The starting design is an antibody Fv modelled against a cation transporter from Azospirillum doebereinerae, possibly just one domain of it.

Target sequence: MTDPHPLLRFVSLLSIAHHIPGRIRLKLAAKDTDLADAIAQAKRFGRLVTEAPGIRSVNVNLLARSCVVEYDADRIPPAAWGDLLAGTPSDAAERLLRALTPPAGAA

Starting design: VH: QVQLVQSGAEVKKPGASVKVSCKASGYTNTFLYIHWVRQAPGQRLEWMGDILLENGETGYNQKFKGRVTITRDTSASTAYMELSSLRSEDTAVYYCARSFMFKLYSWGQGTLVTVSS VL: DIVMTQSPLSLPVTPGEPASISCRSRQSLSGGYPVDFVAWYLQKPGQSPQLLIYKVSNRFSGVPDRFSGSGSGTDFTLKISRVEAEDVGVYYCFQMDSSPATFGGGTKLEIK

A model of the two together, with the target as the first chain:
């Protein structure tokens, strides 16, 4: 990874619109982001979240610039989402980010 | 709480190499971005490069073209910075720092490297 | 490389008075995103740098609320509402929007 990764830059633009344990609505905070780039990164983010352990479903709304993620709160501590998006280093946030950053050459 | 502990001060002659280590103590997680930043006496901080410990992927400041190599030992949670073909202007304190989401929030204590005849 | 230019280079301040430090880039940092990855660091005498502000205006954990950051595009500012003796040191702005990441030249804050 060269600095900065497009995924990490995209994640830094997200905010929590609504959150209860097991269900979180993420929203793109900035409305003047290049729409084409935002769509591409949102699709990549959606795929990576969907494949992460402990994720049950991801429903993306491109017009609202948001997605709803349903997850197993026993596997992903609810605080991990807030920590990741706030940029607060915690073990849970780092593991969540790792799950969203697939290793090179993984099958 | 994560601490970054660096290897001790080094005195080198021009043309030699130096390898500085940075151990991330208190970690079992290898998903760490470690950056190297140096500061010559009385000068500004200067970013040299970074590495993700988990997979060894690196990024470099082209200013150090071909002279800097950043590596890691995942089993030891340690990053290394090697600077070759040393010159007197490479005399500096070398810092490692951990980043998370585009900020260098935790810094090692620094390693003084002195290059003199 | 994105050059970050700080002013002033030296800033003597009477305790209790405000201080303001400017950082300018030669080119826009935004890159199509509305968020700039500009941080401010304080290096106290004999110490490693410490993070004060990230993402232009966010205070890092444990940083007193007398520190604030603002700006966008090419112009960024760090303000200290009431300078205290413990605030002495060199302040650096820093960008991670573009590789290589770069620091400003530093502003030395001193007590008069």
């Amino acid at each position: 990874m060269t600095d900065p990764h497009p995924l990490l830059r995209f994640v830094s633009l997200l905010s929590i619109a609504h959150h209860i344990p097991g269900r979180i609505r993420l929203k793109l905070a900035a409305k003047d982001t290049d729409l084409a780039d935002a769509i591409a990164q949102a699709k990549r983010f959606g795929r990576l979240v969907t494949e992460a352990p402990g994720i049950r479903s991801v429903n993306v709304n491109l017009l609202a610039r948001s997605c709803v993620v349903e997850y197993d709160a026993d596997r992903i501590p609810p605080a991990a989402w807030g920590d990741l998006l706030a940029g607060t280093p915690s073990d849970a946030a780092e593991r969540l980010l790792r799950a969203l950053t697939p290793p090179a050459g993984a099958a | 709480q994560v601490q970054l502990v660096q290897s001790g001060a080094e005195v080198k002659k021009p043309g030699a190499s130096v390898k500085v280590s940075c151990k991330a103590s208190g970690y079992t997680n290898t998903f760490l971005y470690i950056h190297w930043v140096r500061q010559a006496p009385g000068q500004r901080l200067e970013w040299m490069g970074d590495i993700l410990l988990e997979n060894g992927e690196t990024g470099y400041n082209q200013k150090f073209k071909g002279r800097v190599t950043i590596t890691r030992d995942t089993s030891a949670s340690t990053a290394y910075m090697e600077l070759s073909s040393l010159r007197s202007e490479d005399t500096a304190v070398y810092y490692c720092a951990r980043s998370f989401m585009f900020k260098l929030y935790s810094w090692g204590q620094g390693t003084l490297v002195t290059v003199s005849s | 490389d994105i050059v970050m230019t700080q002013s002033p280079l030296s800033l003597p301040v009477t305790p209790g008075e405000p201080a303001s430090i400017s950082c300018r880039s030669r080119q826009s940092l935004s890159g199509g995103y509305p968020v700039d990855f500009v941080a401010w660091y304080l290096q106290k005498p004999g110490q490693s740098p410490q993070l004060l502000i990230y993402k232009v205006s966010n205070r890092f954990s444990g940083v007193p609320d007398r520190f604030s950051g603002s700006g966008s595009g090419t112009d960024f500012t760090l303000k200290i509402s009431r300078v205290e003796a413990e605030d002495v040191g060199v302040y650096y702005c820093f960008q991670m929007d573009s590789s290589p990441a770069t620091f400003g030249g530093g502003t030395k804050l001193e007590i008069k």

Numbering is sequential along each chain. Binder residues are marked VH or VL, and unmarked residues belong to the target. All structures and binding effects here are computational estimates that await experimental testing.

CDR-H3 sits across two helical regions of the target. VH Met101 and VH Phe102 meet the first around Leu8, while VH Phe100 lies against the second at Glu94 and Leu97, and against the preceding Gly87–Pro89 loop. Salt bridges flank this hydrophobic centre, joining VL Asp97 to Arg9, VH Arg98 to Glu94, and VH Glu54 to the target's Arg98. The best design so far serves as the parent of each candidate.

## Candidate 1

Combining VH E57Y, VH F102V and VL F37S scores far below the parent. VH Glu57 only grazes Thr2, but the two phenylalanines, in CDR-H3 and CDR-L1, cover Leu8, Arg9 and Ser12. Smaller side chains may leave that helix poorly covered, although the candidate has no reliable pose to confirm this.

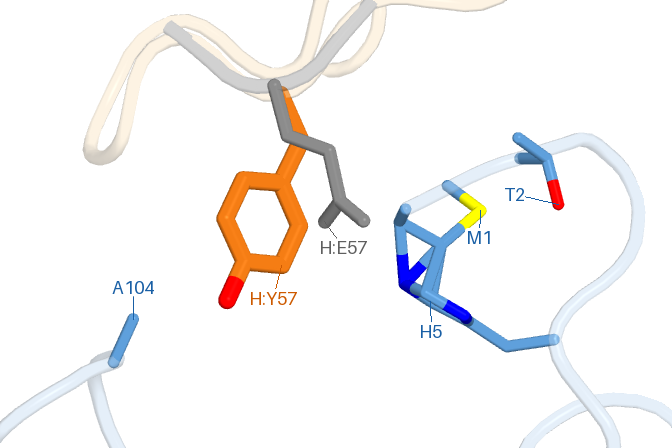
VH E57Y overlaid on the parent's pose, with the old side chain gray, the new one orange, and target Met1, Thr2, His5 and Ala104 blue. Here and below, any dashes link polar atoms that lie close in one sampled model; some don't hold up in repeat predictions, and the text doesn't count them.

## Candidate 2

With VH F31Y, VH F102M and VL F37S, the design ranks worse. Its placement is uncertain. Tyrosine preserves the CDR-H1 ring that meets Leu97, Arg98 and Thr101, so suspicion again falls on losing both rings beside Arg9.

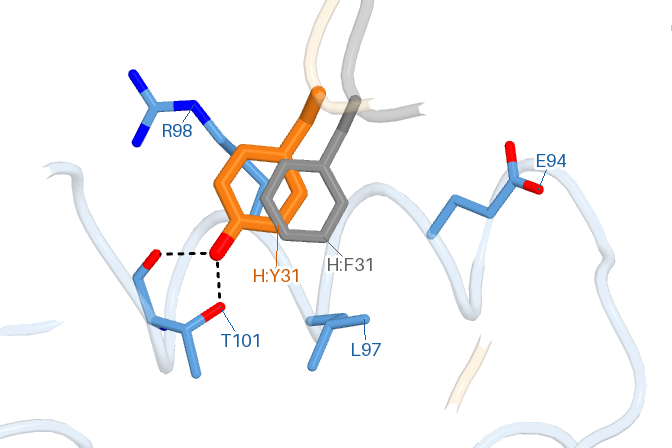
VH F31Y beside target Glu94, Leu97, Arg98 and Thr101.

## Candidate 3

VL Y33D alone, in CDR-L1, scores below the parent. The tyrosine rests on Arg9 and Leu13 and hydrogen-bonds to Asp37. Aspartate trades its broad surface for a negative charge, and in this background no dependable pose emerges.

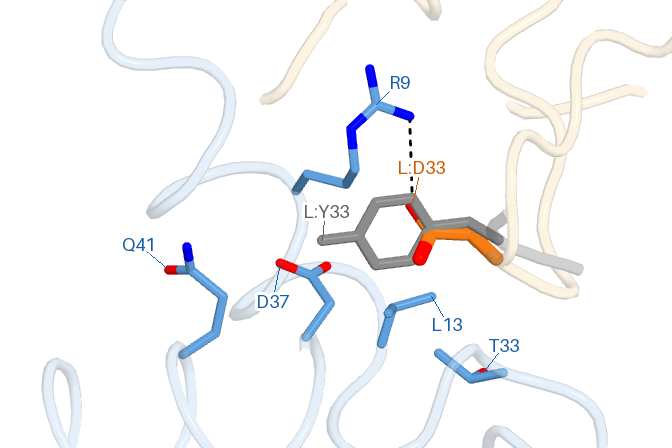
VL Y33D near target Arg9, Leu13 and Asp37.

## Candidate 4

VH E57V, VL Y33R and VL Y54L leave the ranking about level, so the parent stays. VL Arg33 holds none of the tyrosine's contacts, framework VL Leu54 exchanges a hydrogen bond to the Ala86 backbone for packing against Gly87, and VH Val57 remains peripheral. The pose shifts, and new contacts, including VH Met101 with Leu84, may offset the losses.

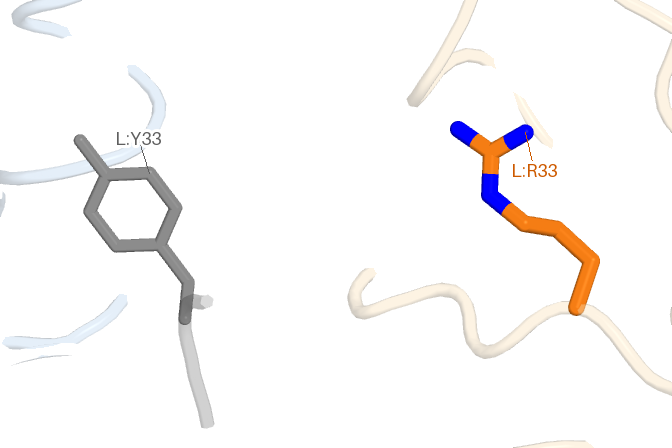
VL Y33R, with the parent overlaid on the candidate's pose.

## Candidate 5

Together, VH F31Y, VH L52N, VL P34G and VL S99R rank better, and all are carried forward. VH Tyr31 keeps the earlier ring's contacts, while VH Asn52, like the leucine, has no stable partner. VL Gly34 gives up packing against Ala30, but VL Arg99 in CDR-L3 newly reaches Pro4. VH Tyr105 also gains a hydrogen bond to Glu94. Either addition could help, and no single mutation can be credited.

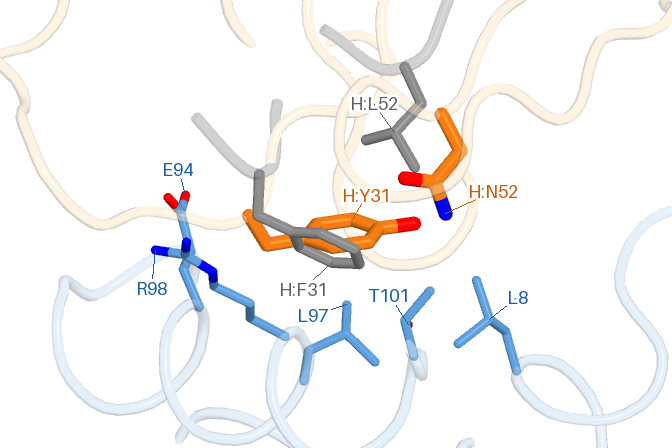
VH F31Y and VH L52N with target Leu8, Glu94, Leu97, Arg98 and Thr101.

## Candidate 6

The set VH F102M, VH Y105K and VL R99S ranks far worse than the new parent. It removes the ring against His5, Leu8 and Arg9, the tyrosine linking Pro89 and Glu94, and the recent Pro4 contact. Lysine could in principle pair with Glu94, but no convincing pose supports that.

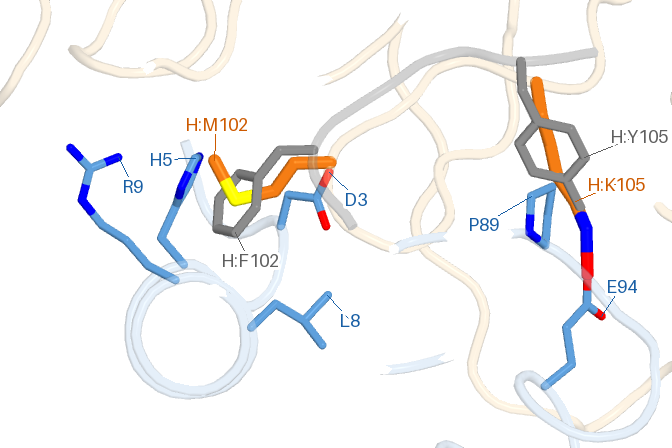
VH F102M and VH Y105K with target Leu8, Arg9, Pro89 and Glu94.

## Candidate 7

A candidate carrying VH N29F, VH E54D, VH M101S and VL S98G scores far below the parent. It cannot be placed reliably. VH Met101 normally lies against Leu8, Val11, Ser12 and Gly87, a partly hydrophobic surface that small, polar serine would struggle to cover. The other mutations, near Arg98 and Met1, may also contribute.

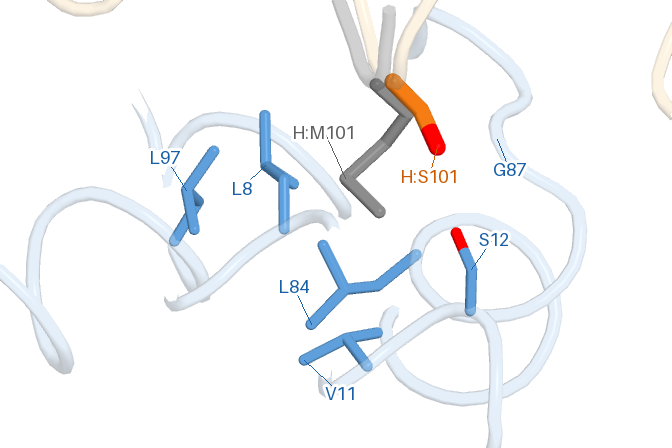
VH M101S among target Leu8, Val11, Ser12 and Gly87.

## Candidate 8

VH N29F and VH E54D, now joined by VL Y33D, score above the parent and are kept. In a shifted pose, VL Asp33 loses the tyrosine's bond to Asp37 but forms a salt bridge with Arg9 and still touches Leu13. VH Asp54 in CDR-H2 retains the bridge to Arg98, and VH Phe29 makes no lasting contact.

An acid suits Arg9, yet VL Y33D alone ranks worse in candidate 3, so its value appears to depend on context. The result also points to VH M101S or VL S98G as the likelier problem in candidate 7.

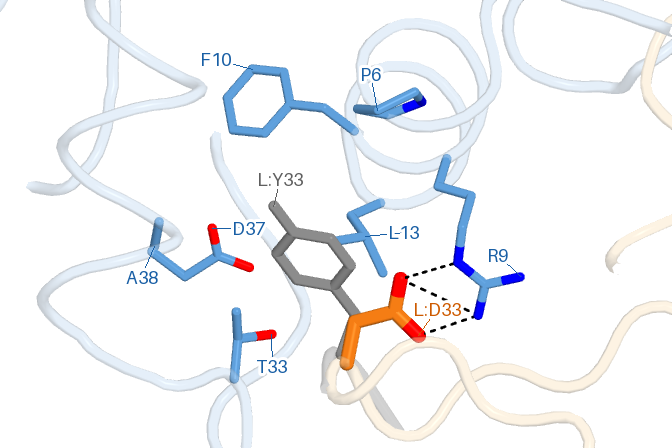
VL Y33D with target Arg9, Leu13, Thr33 and Asp37.

## Candidate 9

The single mutation VH Y31N ranks better and gives the next parent. The tyrosine by now leans only on Arg98, whereas asparagine's amide hydrogen-bonds to Asp91 and Glu94. Nearby, VH Tyr27 and VH Thr28 gain hydrogen bonds to the Pro89 backbone and Asp91 respectively. The smaller, polar residue seems to let CDR-H1 settle against this acidic patch.

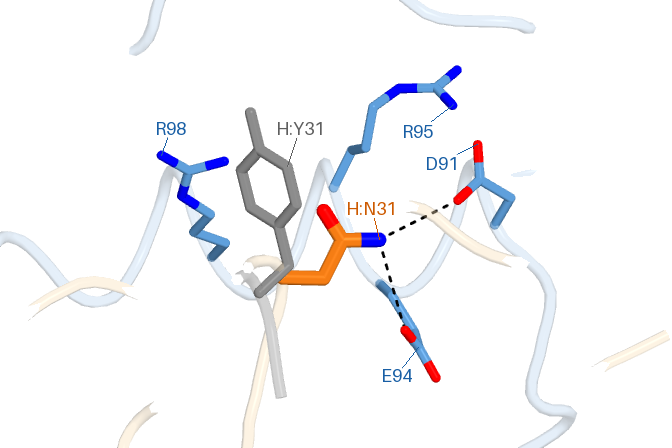
VH Y31N beside target Asp91, Glu94, Arg95 and Arg98.

## Candidate 10

Introducing VH N55I, VH Y105L and VL G32H puts the score far below the parent's. No trustworthy pose results. Leucine cannot supply the hydrogen bond from VH Tyr105 to Glu94, a plausible cost. The other two positions only brush target loops, though their replacements could fit poorly there.

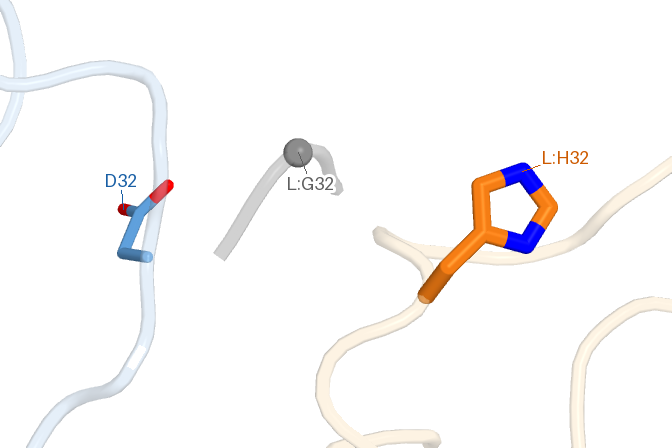
VL G32H overlaid on the parent's pose near target Asp32.

## Candidate 11

VH N31Y, VH L32P, VL S30D and VL A101P rank better as a group and pass into the parent. The restored VH Tyr31 now hydrogen-bonds to Asp3, lies against Leu97 and Thr101, and bonds to Glu94 through its backbone. VH Tyr33 and VH His35 also engage Asp3, while VH Pro32 gives up leucine's packing against Glu94 and Leu97.

Neither VL mutation adds a contact. Proline may reshape CDR-H1 so that tyrosine fits differently than before, but its effect is not isolated.

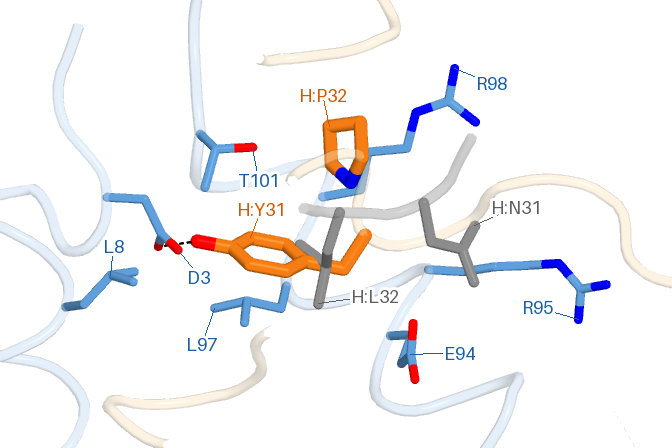
VH N31Y and VH L32P with target Asp3, Glu94, Leu97 and Thr101.

## Candidate 12

On its own, VH R98E ranks far worse. This arginine at the base of CDR-H3 pairs with Glu94. Reversing its charge probably turns attraction into repulsion, consistent with the lack of a well-defined pose.

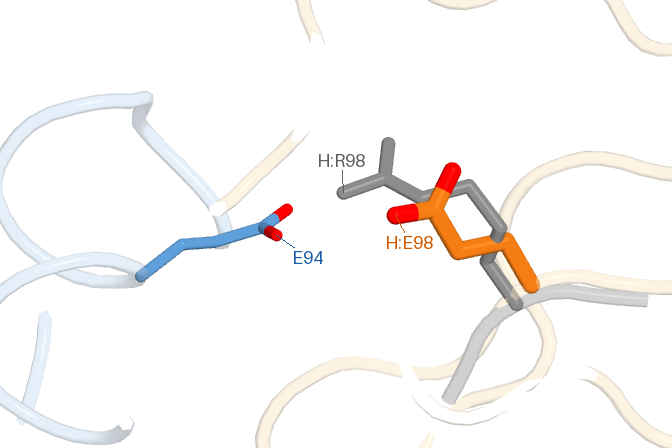
VH R98E overlaid on the parent's pose beside target Glu94.

## Candidate 13

With VH Y33N, VH F102S, VL G34A and VL F60W, the design scores far below the parent. VH Ser102 scarcely reaches Leu8, where phenylalanine covers Pro4, Leu8 and Arg9, and the bridge from VL Asp33 to Arg9 disappears. VH Asn33 swaps packing against Thr2 and Asp3 for a bond to the Met1 backbone. VL Trp60 keeps the Pro89 contact, and VL Ala34 stays uninvolved. Lost aromatic packing is a likely cause.

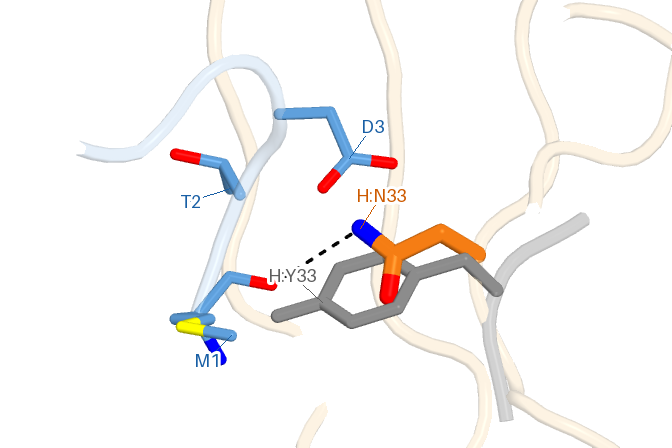
VH Y33N near target Met1, Thr2 and Asp3.

## Candidate 14

VL F37L, in CDR-L1, ranks worse than the parent. Leucine still meets Arg9 but no longer Ser12, which suggests that the ring's reach matters as well as its hydrophobicity.

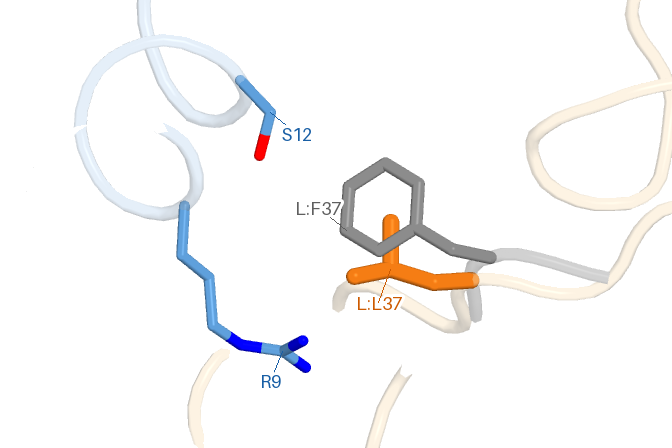
VL F37L beside target Arg9 and Ser12.

## Candidate 15

The score is essentially unchanged by VL D97G, which is not retained. Glycine removes a CDR-L3 salt bridge to Arg9. That bridge may be dispensable because VL Asp33 already pairs with the same arginine.

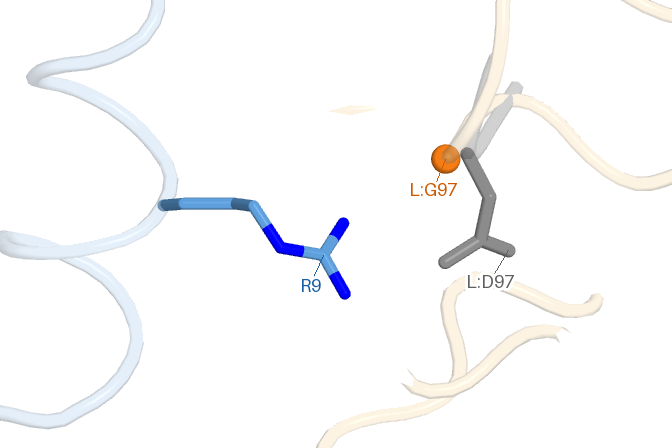
VL D97G beside target Arg9.

## Candidate 16

Making VH S99L, VH Y105D, VL D33E and VL D97M together ranks far worse. The pose is unresolved, leaving several possible causes. Leucine cannot keep the hydrogen bond from VH Ser99 to Asp3, VH Asp105 would bring a like charge toward Glu94, and both acidic partners of Arg9 are altered.

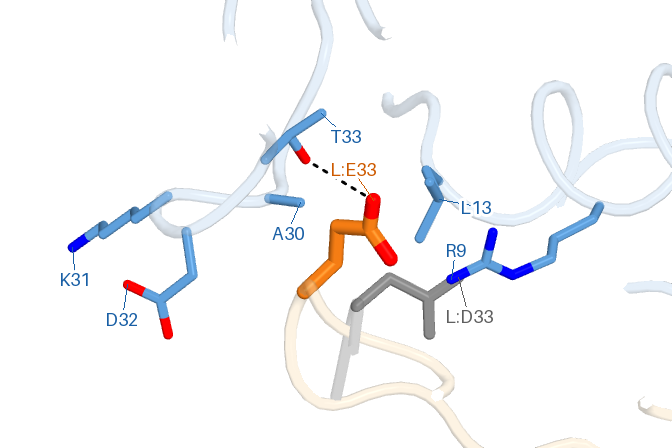
VL D33E with target Arg9, Leu13 and Ala30 through Thr33.

## Candidate 17

VH F100V scores far below the parent. The CDR-H3 phenylalanine nestles among Leu84, the Gly87–Pro89 loop, Ala93, Glu94 and Leu97. Valine is hydrophobic but presumably too short to fill this site, and it yields no reliable pose.

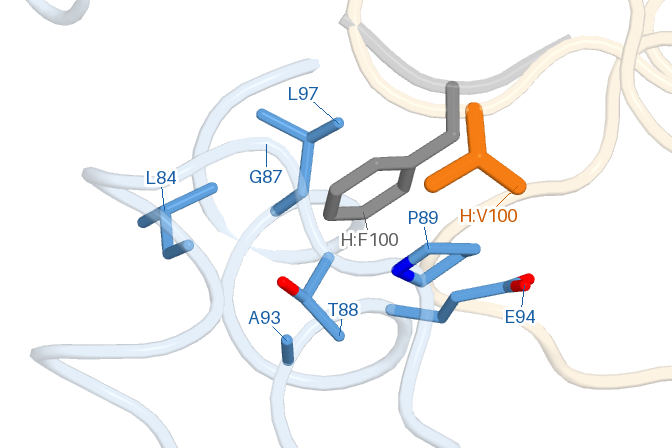
VH F100V overlaid on the parent's pose among target Leu84, Pro89, Ala93 and Leu97.

## What the target wants

Candidate 11 is the best design overall, ranking far better than the start with a confidently predicted interface. It carries N29F, F31Y, L32P, L52N and E54D in VH, and S30D, Y33D, P34G, S99R and A101P in VL.

Final design: VH: QVQLVQSGAEVKKPGASVKVSCKASGYTFTYPYIHWVRQAPGQRLEWMGDINLDNGETGYNQKFKGRVTITRDTSASTAYMELSSLRSEDTAVYYCARSFMFKLYSWGQGTLVTVSS VL: DIVMTQSPLSLPVTPGEPASISCRSRQSLDGGDGVDFVAWYLQKPGQSPQLLIYKVSNRFSGVPDRFSGSGSGTDFTLKISRVEAEDVGVYYCFQMDSRPPTFGGGTKLEIK

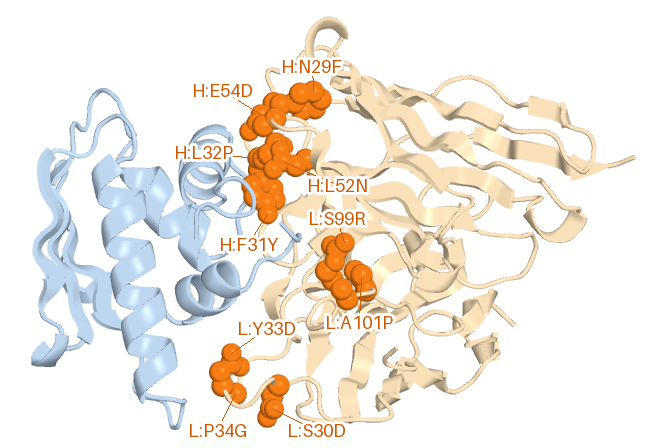
The final complex, with the target pale blue, the binder pale orange, and side chains that differ from the start as orange spheres.

The predictions favor a hydrophobic centre bordered by complementary charges. Single mutations give the clearest support to a large ring at VH 100, a positive side chain at VH 98 facing Glu94, and a ring at VL 37 over Arg9 and Ser12. Combined mutations suggest, less firmly, keeping VH Met101 and VH Phe102 against Leu8, and VH Tyr105 against Pro89 and Glu94.

At the rim, the favored designs offer acids to the target's Arg9 and Arg98, though a second acid at Arg9 appears optional. They also hydrogen-bond to target acids from VH 31, through asparagine or tyrosine depending on the surrounding sequence. The changes to avoid, for predicted binding, are shrinking the central side chains and placing negative charge opposite Glu94.